The surface covered by the binder combined an exposed β-strand edge, an adjoining patch of small, largely nonpolar side chains, and a helix rich in arginine. It belonged to a bacterial ferrous iron transporter FeoA-like domain-containing protein.

The target had this sequence: MTSLDKLSIGDVMTVRELEKNSRVRRRLLDMGITVGAMIKVRGKAPLGDPIEIGVRGYRLTLRKEEASIVLGE

The starting design was a minibinder of 86 residues: MKKIVRIGNYEFELELIDFEGEKEFITRAYKIENGKKILIFIDQPDVNDKESFKYMVKRVLKNDEEAIKEVEKRFEEGEEELLKNQ

The two are predicted to dock like this:
């Protein structure tokens, strides 16, 4: 398992777990980042933050800290 | 409570929401095709995080610098308006 923030542009992950039981976790769930969701990394800003992902037919921006709680394979 | 900015074939929607007891802004970008709105992007940054919003706007509007500036300006005004009406 790896965290989303460590993926390269073009990589795909299936979400297995969200690490923190916090407001960040609930925000991610509301945006469609749920266990079993397939995520594709679409882009990263030069400093690696924000990270652009595709999920459920639309795109999201995530901060690196937010992406780091998303674990998958 | 929403503010809508239309530019070209895109619509940006700014909404002030209550999320777990705190006010947050959520932005949705749509592409307008054949009279239909198609959701293409969502951004829900921390209140003071402008980098995520700017990234999204540039990815949607690409090299149209005038459109980018207009959307950014209208969103700053919209944030002030939405907060004032709370």
């Amino acid at each position: 398992m790896t965290s989303l923030d460590k993926l390269s542009i073009g990589d795909v992950m299936t979400v297995r777990e969200l690490e923190k039981n916090s407001r960040v976790r609930r925000r991610l769930l509301d945006m469609g980042i749920t266990v079993g969701a397939m995520i594709k990394v679409r882009g990263k800003a030069p400093l690696g933050d924000p990270i652009e992902i595709g999920v459920r037919g639309y795109r999201l921006t995530l901060r690196k800290e937010e992406a780091s709680i998303v674990l998958g394979e | 409570m929403k503010k809508i900015v239309r530019i070209g074939n895109y619509e940006f929607e700014l909404e002030l929401i209550d999320f777990e007891g705190e006010k947050e802004f959520i932005t949705r970008a749509y592409k307008i095709e054949n009279g239909k709105k198609i959701l293409i992007f969502i951004d829900q940054p921390d209140v003071n995080d402008k980098e995520s919003f700017k990234y999204m706007v540039k990815r949607v509007l690409k090299n149209d610098e005038e459109a980018i500036k207009e959307v950014e300006k209208r969103f700053e005004e919209g944030e002030e308006e939405l907060l004032k009406n709370q």

All structures and changes in binding were predicted by computer, and none was measured at the bench.

In the starting model, the binder's fourth strand lay along the target's strand edge, with I40 and I42 hydrogen-bonded, backbone to backbone, to target R59. The binder's first helix covered the nonpolar patch, and its acidic side chains faced the target's arginines. Each variant was made from, and compared with, the best design so far, called the template.

The first variant, E22W/E24Q/S52M/R59Y, altered both flanks of the interface. Binder E22 had grazed target R23, E24 had formed salt bridges with target R23 and R27, S52 had lightly touched target P50 and T61, and binder R59 had paired with target E52. The combination was expected to weaken binding greatly. No reliable arrangement of the complex emerged. Lost charge pairs and added bulk were both plausible causes, but could not be separated.

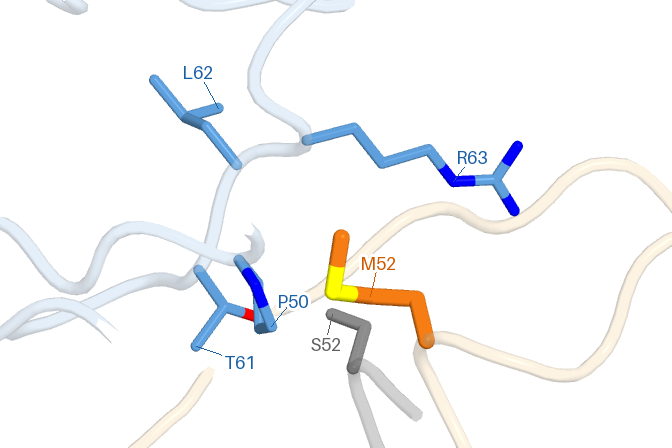
S52M is shown near target P50, T61 and R63, with the old side chain gray, the new one orange and target residues blue. Throughout, dashed lines are the polar contacts of just the one model drawn; only those that persist from model to model count as bonds in the text.

I40D/Y55D replaced a strand-pairing isoleucine and a tyrosine that had rested on target A45, P50, E52 and T61 while hydrogen-bonding to E52. Were these changes adopted, the prediction ran, the target would be held far more weakly. The binder could not be placed with confidence. Aspartate probably suited neither site, since it favors strands poorly and at position 55 would exchange a broad ring for a negative charge near target E52.

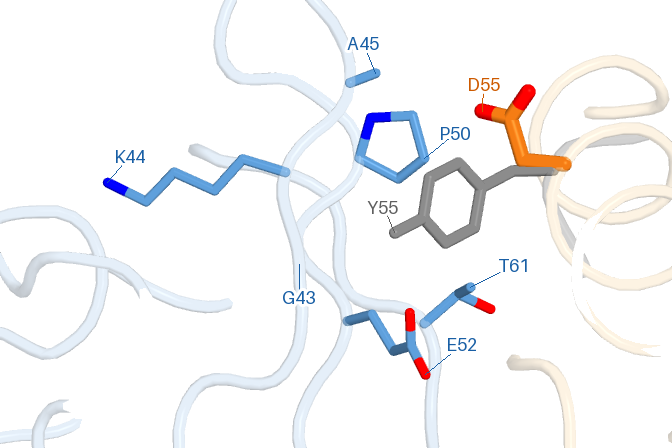
Y55D, laid onto the template's pose, is shown with target A45, P50, E52 and T61.

E24Y/I40K/Q44R/D46L changed I40 along with the binder residues around target R27, where E24 and D46 had made salt bridges and Q44 had packed. The variant's predicted affinity decreased. Y24 lay against target R27 and hydrogen-bonded to target D30, K40 kept the backbone pairing, and L46 made no lasting contact. R44 reached target M31 and E66 but brought its positive charge close to R27. Although binder E22 took up a salt bridge to that arginine, the charge match was probably poorer overall.

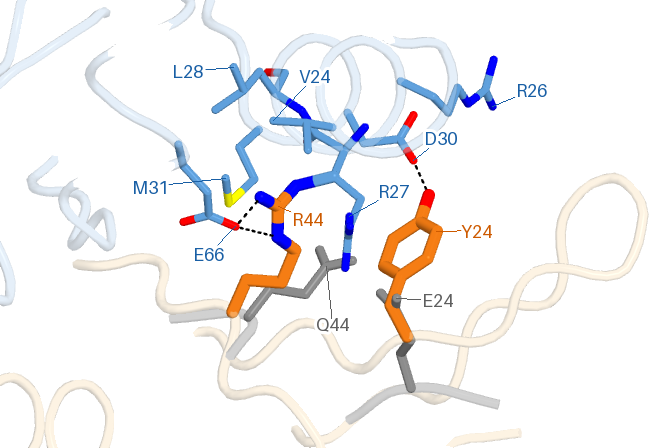
Q44R and E24Y are shown among target R27, D30, M31 and E66.

F19H/F41P/D43K/Y55E involved Y55 again, together with F19, which had lain against target R23, R26 and R27; F41, which had covered target E52, R59, L60 and T61; and D43, which had hydrogen-bonded to target T61. With these changes, the modelled interaction was severely undermined. The binding geometry became uncertain. Proline may have distorted the pairing strand, though the loss of aromatic packing offered an equally reasonable explanation.

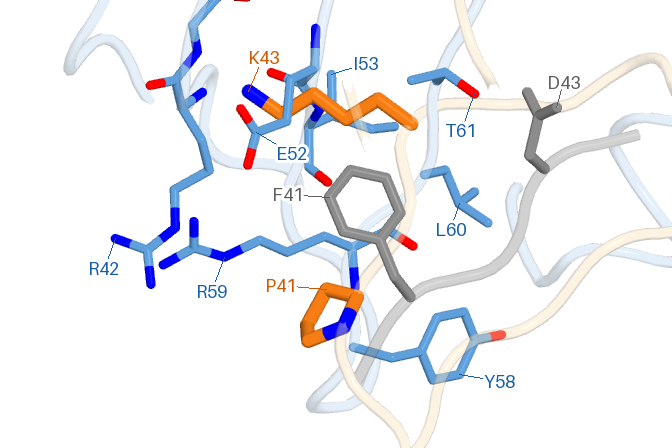
F41P and D43K, superimposed on the template's pose, are shown beside target E52, R59, L60 and T61.

S52M was then made alone, at the helix position that had only brushed target P50 and T61. It was predicted to give a much poorer binder than the template, and no dependable complex was obtained. This change thus sufficed to cause a loss like that of the first variant, without clearing its earlier companions of blame. The serine perhaps occupied a space too tight for methionine.

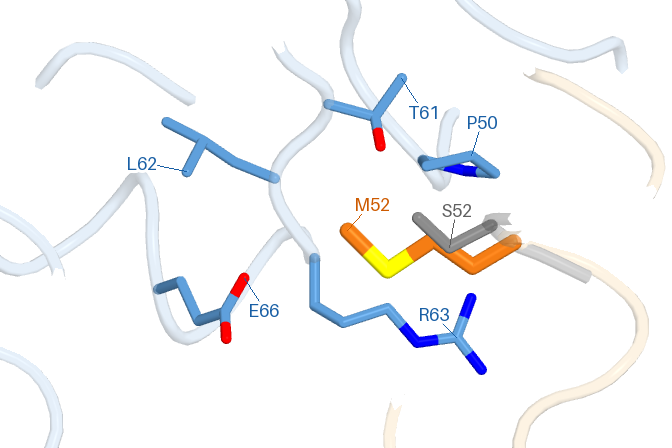
S52M is shown with target P50, T61, L62, R63 and E66.

F41M/R59K exchanged the ring lying across the target's strands and the arginine paired with target E52. Next to the template, this variant was computed to bind worse. K59 preserved the salt bridge, whereas M41 touched target E52 and R59 but no longer L60 or T61. The smaller footprint suggested that a flexible chain was a poor substitute for a flat ring, although the lysine may also have contributed.

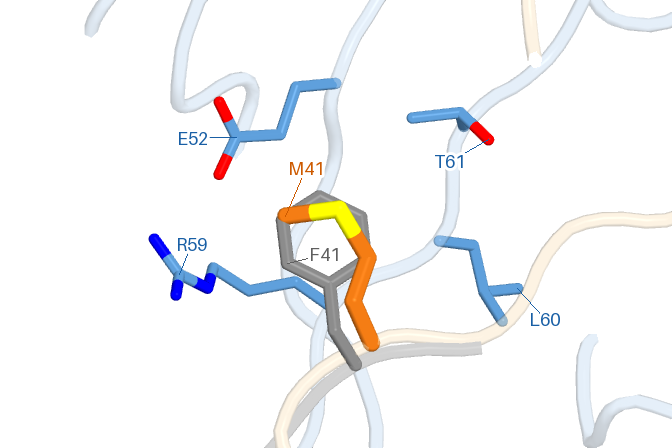
F41M is shown against target E52, R59, L60 and T61.

F41W/V57I enlarged that same ring and altered a helix residue that had no steady contact with the target. The pair was expected to improve binding, and it became the template. W41 packed against target E52, R59 and L60 and hydrogen-bonded to T61, while binder E51 and S52 settled against target R63 and T61, respectively. An indole, with its wide face and NH donor, plausibly suited this partly polar surface. I57 remained out of contact, but an effect within the binder could not be excluded.

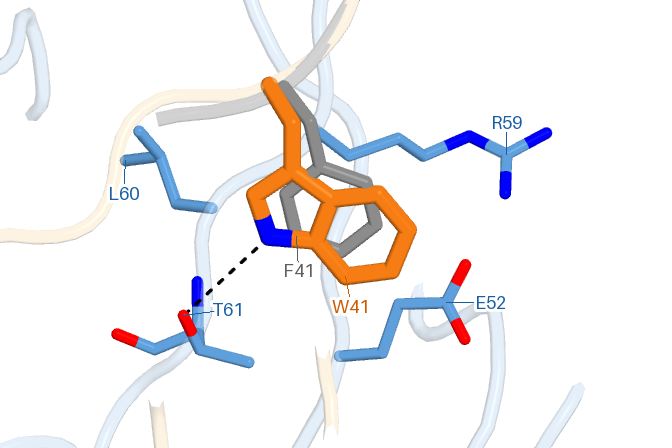
F41W is shown against target E52, R59, L60 and T61.

Y55F removed only the hydroxyl from the binder ring that covered target A45, P50 and T61 and hydrogen-bonded to target E52. Had it been adopted, the target would have been held much more weakly, according to the prediction. F55 stayed on target A45, P50 and E52 and reached K44, but lost both the hydrogen bond and the contact with T61. In this template, the hydroxyl may have helped to seat the ring.

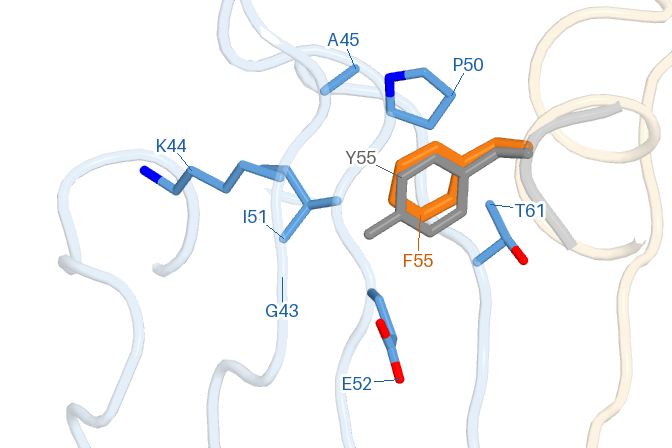
Y55F is shown with target K44, A45, P50, E52 and T61.

F19E/W41Q/D49E/Y55H put polar residues in place of the binder's interface aromatics and lengthened D49, the salt-bridge partner of target R63. Computed affinity fell sharply. The model found no convincing placement for the binder, which had presumably given up too much nonpolar surface at once.

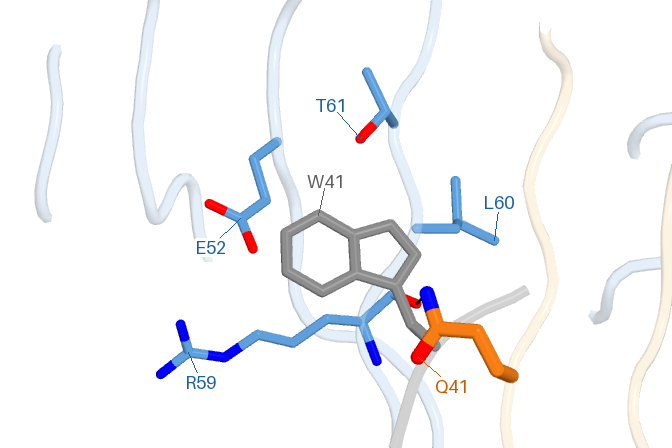
W41Q is shown beside target E52, R59, L60 and T61.

L39A shortened a leucine of the pairing strand that had leaned on target Y58. Owing to this single change, the predicted interaction was badly undermined, and the binder's position was left unresolved. Alanine was probably too short to reach the tyrosine, whose contact with leucine may have secured one end of the paired strands.

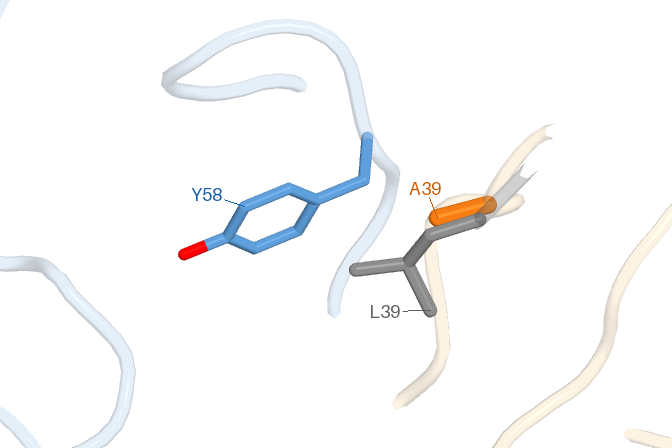
L39A, laid onto the template's pose, is shown with target Y58.

E51Q neutralized a helix residue that had rested against target R63. The resulting binder was predicted to be about on par with the template, which was retained. Q51 still lay against the arginine and also hydrogen-bonded to it. The glutamate had formed no salt bridge there, which may explain why its charge was dispensable.

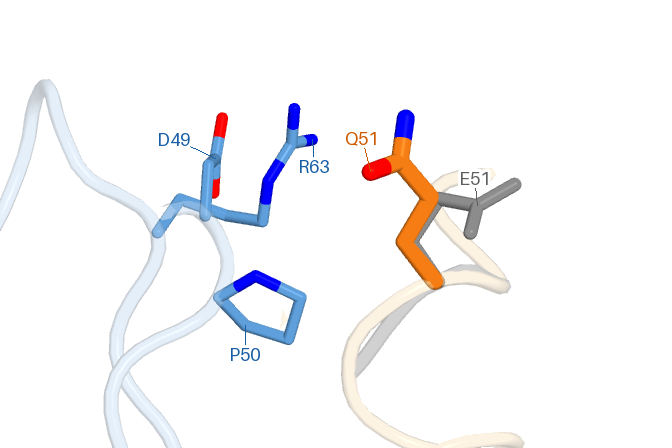
E51Q is shown near target D49, P50 and R63.

F19H placed a smaller, more polar ring where phenylalanine had touched target R23, R26 and R27. Beside the template, the variant was modelled to bind about equally well, and it was not carried forward. H19 touched only target R26, and binder E24 traded its salt bridges for simple packing on target R27. Contacts along these long, flexible arginines seemed able to rearrange at little cost.

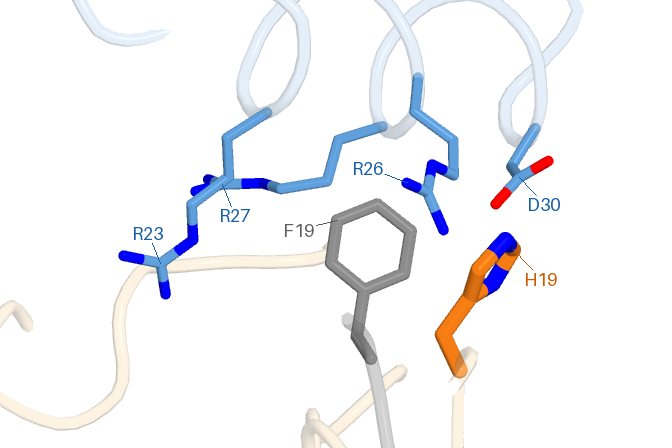
F19H is shown among target R23, R26, R27 and D30.

I42Y altered a strand residue that had packed against target Y58 and L60 while pairing with the backbone of target R59. The change was expected to weaken binding substantially. Y42 kept the backbone pairing and touched target Y58 and M31, but no longer L60. A long ring with a polar tip probably fitted this nonpolar site less well than the compact, branched isoleucine.

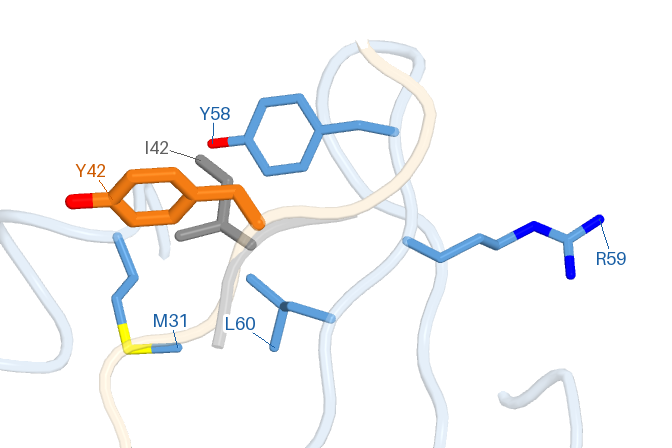
I42Y is shown with target M31, Y58, R59 and L60.

E22R/W41D/S52Y/Y55F reversed a charge by then paired with target R23 and changed the tryptophan, serine and tyrosine gathered around target T61. If adopted, it was predicted to hold the target far more loosely. No trustworthy model of the contacts resulted. Repulsion of binder R22 by target R23, or of binder D41 by target E52, could have contributed, as could the missing indole or crowding at position 52.

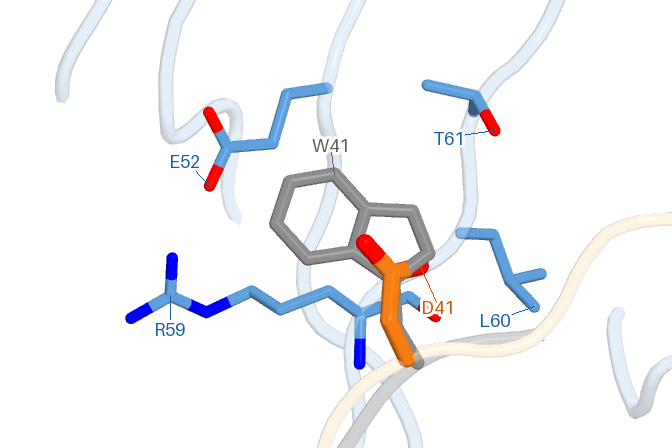
W41D, superimposed on the template's pose, is shown with target E52, R59, L60 and T61.

P45A replaced a proline in the binder's fourth strand that had made no persistent contact with the target. The variant's predicted affinity increased, and it became the template. Binder A45 made no such contact either, and F19 lost its packing on target R23, so the contacts did not explain the gain. Restoring a backbone NH and removing proline's constraint may have allowed a more regular strand.

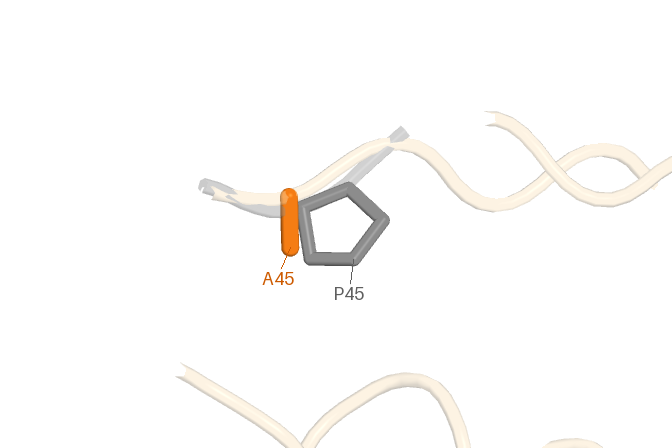
P45A is shown with no target residue near enough to be drawn.

E24H/L39K/I42Y/D43T changed the glutamate bridging target R23 and R27, the aliphatic residues on target Y58, and the aspartate bonded to target T61. As a result, the computed interaction was greatly undermined. H24 lay on target R27 without salt bridges, K39 still touched target Y58, and Y42 met target M31, Y58 and L60. T43 kept the hydrogen bond to target T61 and packed against it, while binder W41, S52 and Y55 lost their packing there. I42Y, already costly alone, was a likely contributor, and touching L60 was apparently no guarantee of a good fit.

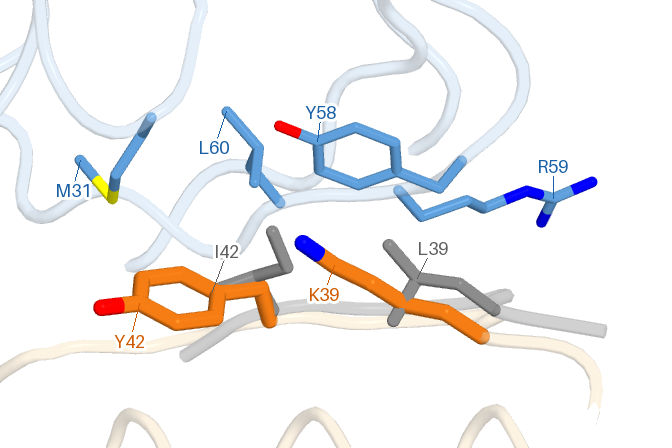
I42Y and L39K are shown with target M31, Y58, R59 and L60.

D18N/N48D/Y55F/E79Q combined changes at three positions lacking steady target contacts with removal of the tyrosine hydroxyl bonded to target E52. It was predicted to give a better binder than the template, and was adopted. This time F55 retained target T61 and reached I51, as well as K44, A45, P50 and E52. Binder F19 gained contact with target R23 and D30, D46 formed a salt bridge with target R23, and binder R59 no longer lay close to the like-charged target R59. Fuller seating of the ring may have offset the lost hydrogen bond. Whether the earlier P45A or the accompanying changes made the difference from Y55F alone remained unknown.

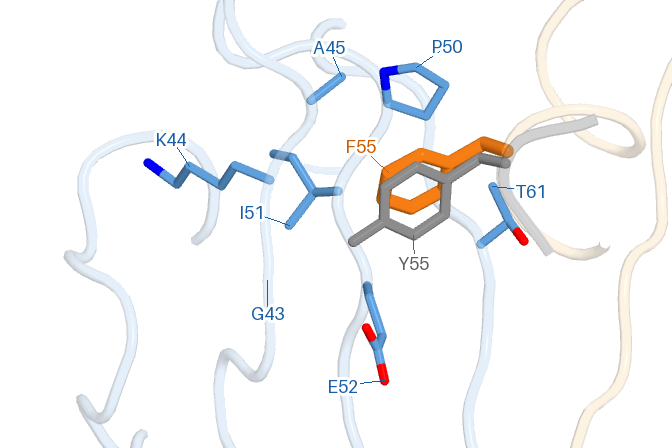
Y55F is shown among target K44, A45, P50, I51, E52 and T61.

This variant was the best design overall. It carried D18N/F41W/P45A/N48D/Y55F/V57I/E79Q relative to the start and was predicted to bind far better, with a confidently modelled interface.

Its sequence was: MKKIVRIGNYEFELELINFEGEKEFITRAYKIENGKKILIWIDQADVDDKESFKFMIKRVLKNDEEAIKEVEKRFEEGQEELLKNQ

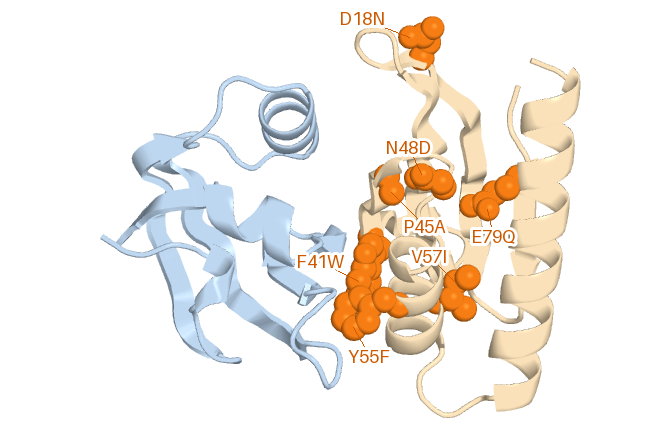
The whole final complex is shown with the target pale blue, the binder pale orange and the side chains that differ from the start as orange spheres.

Taken together, the predictions favored a binder that paired a strand with the backbone of target R59 through positions 40 and 42, and supported it with well-fitted hydrophobic side chains. These were leucine at 39 against target Y58, isoleucine at 42 against target M31, Y58 and L60, and a broad aromatic at 41, where the best design had tryptophan hydrogen-bonded to target T61. Binder position 55 called for a ring spanning target A45, P50, E52 and T61, with the choice of tyrosine or phenylalanine depending on the rest of the sequence. Around this center, the favored designs kept acids at 20, 24, 46 and 49 facing the target's arginines, and arginine at 59 facing target E52. Binder positions 19 and 51 tolerated modest substitution. The predictions argued against proline at 45, bulk at 52, truncation at 39, tyrosine at 42, and combinations that stripped the acidic rim or replaced the central aromatics with polar or charged residues.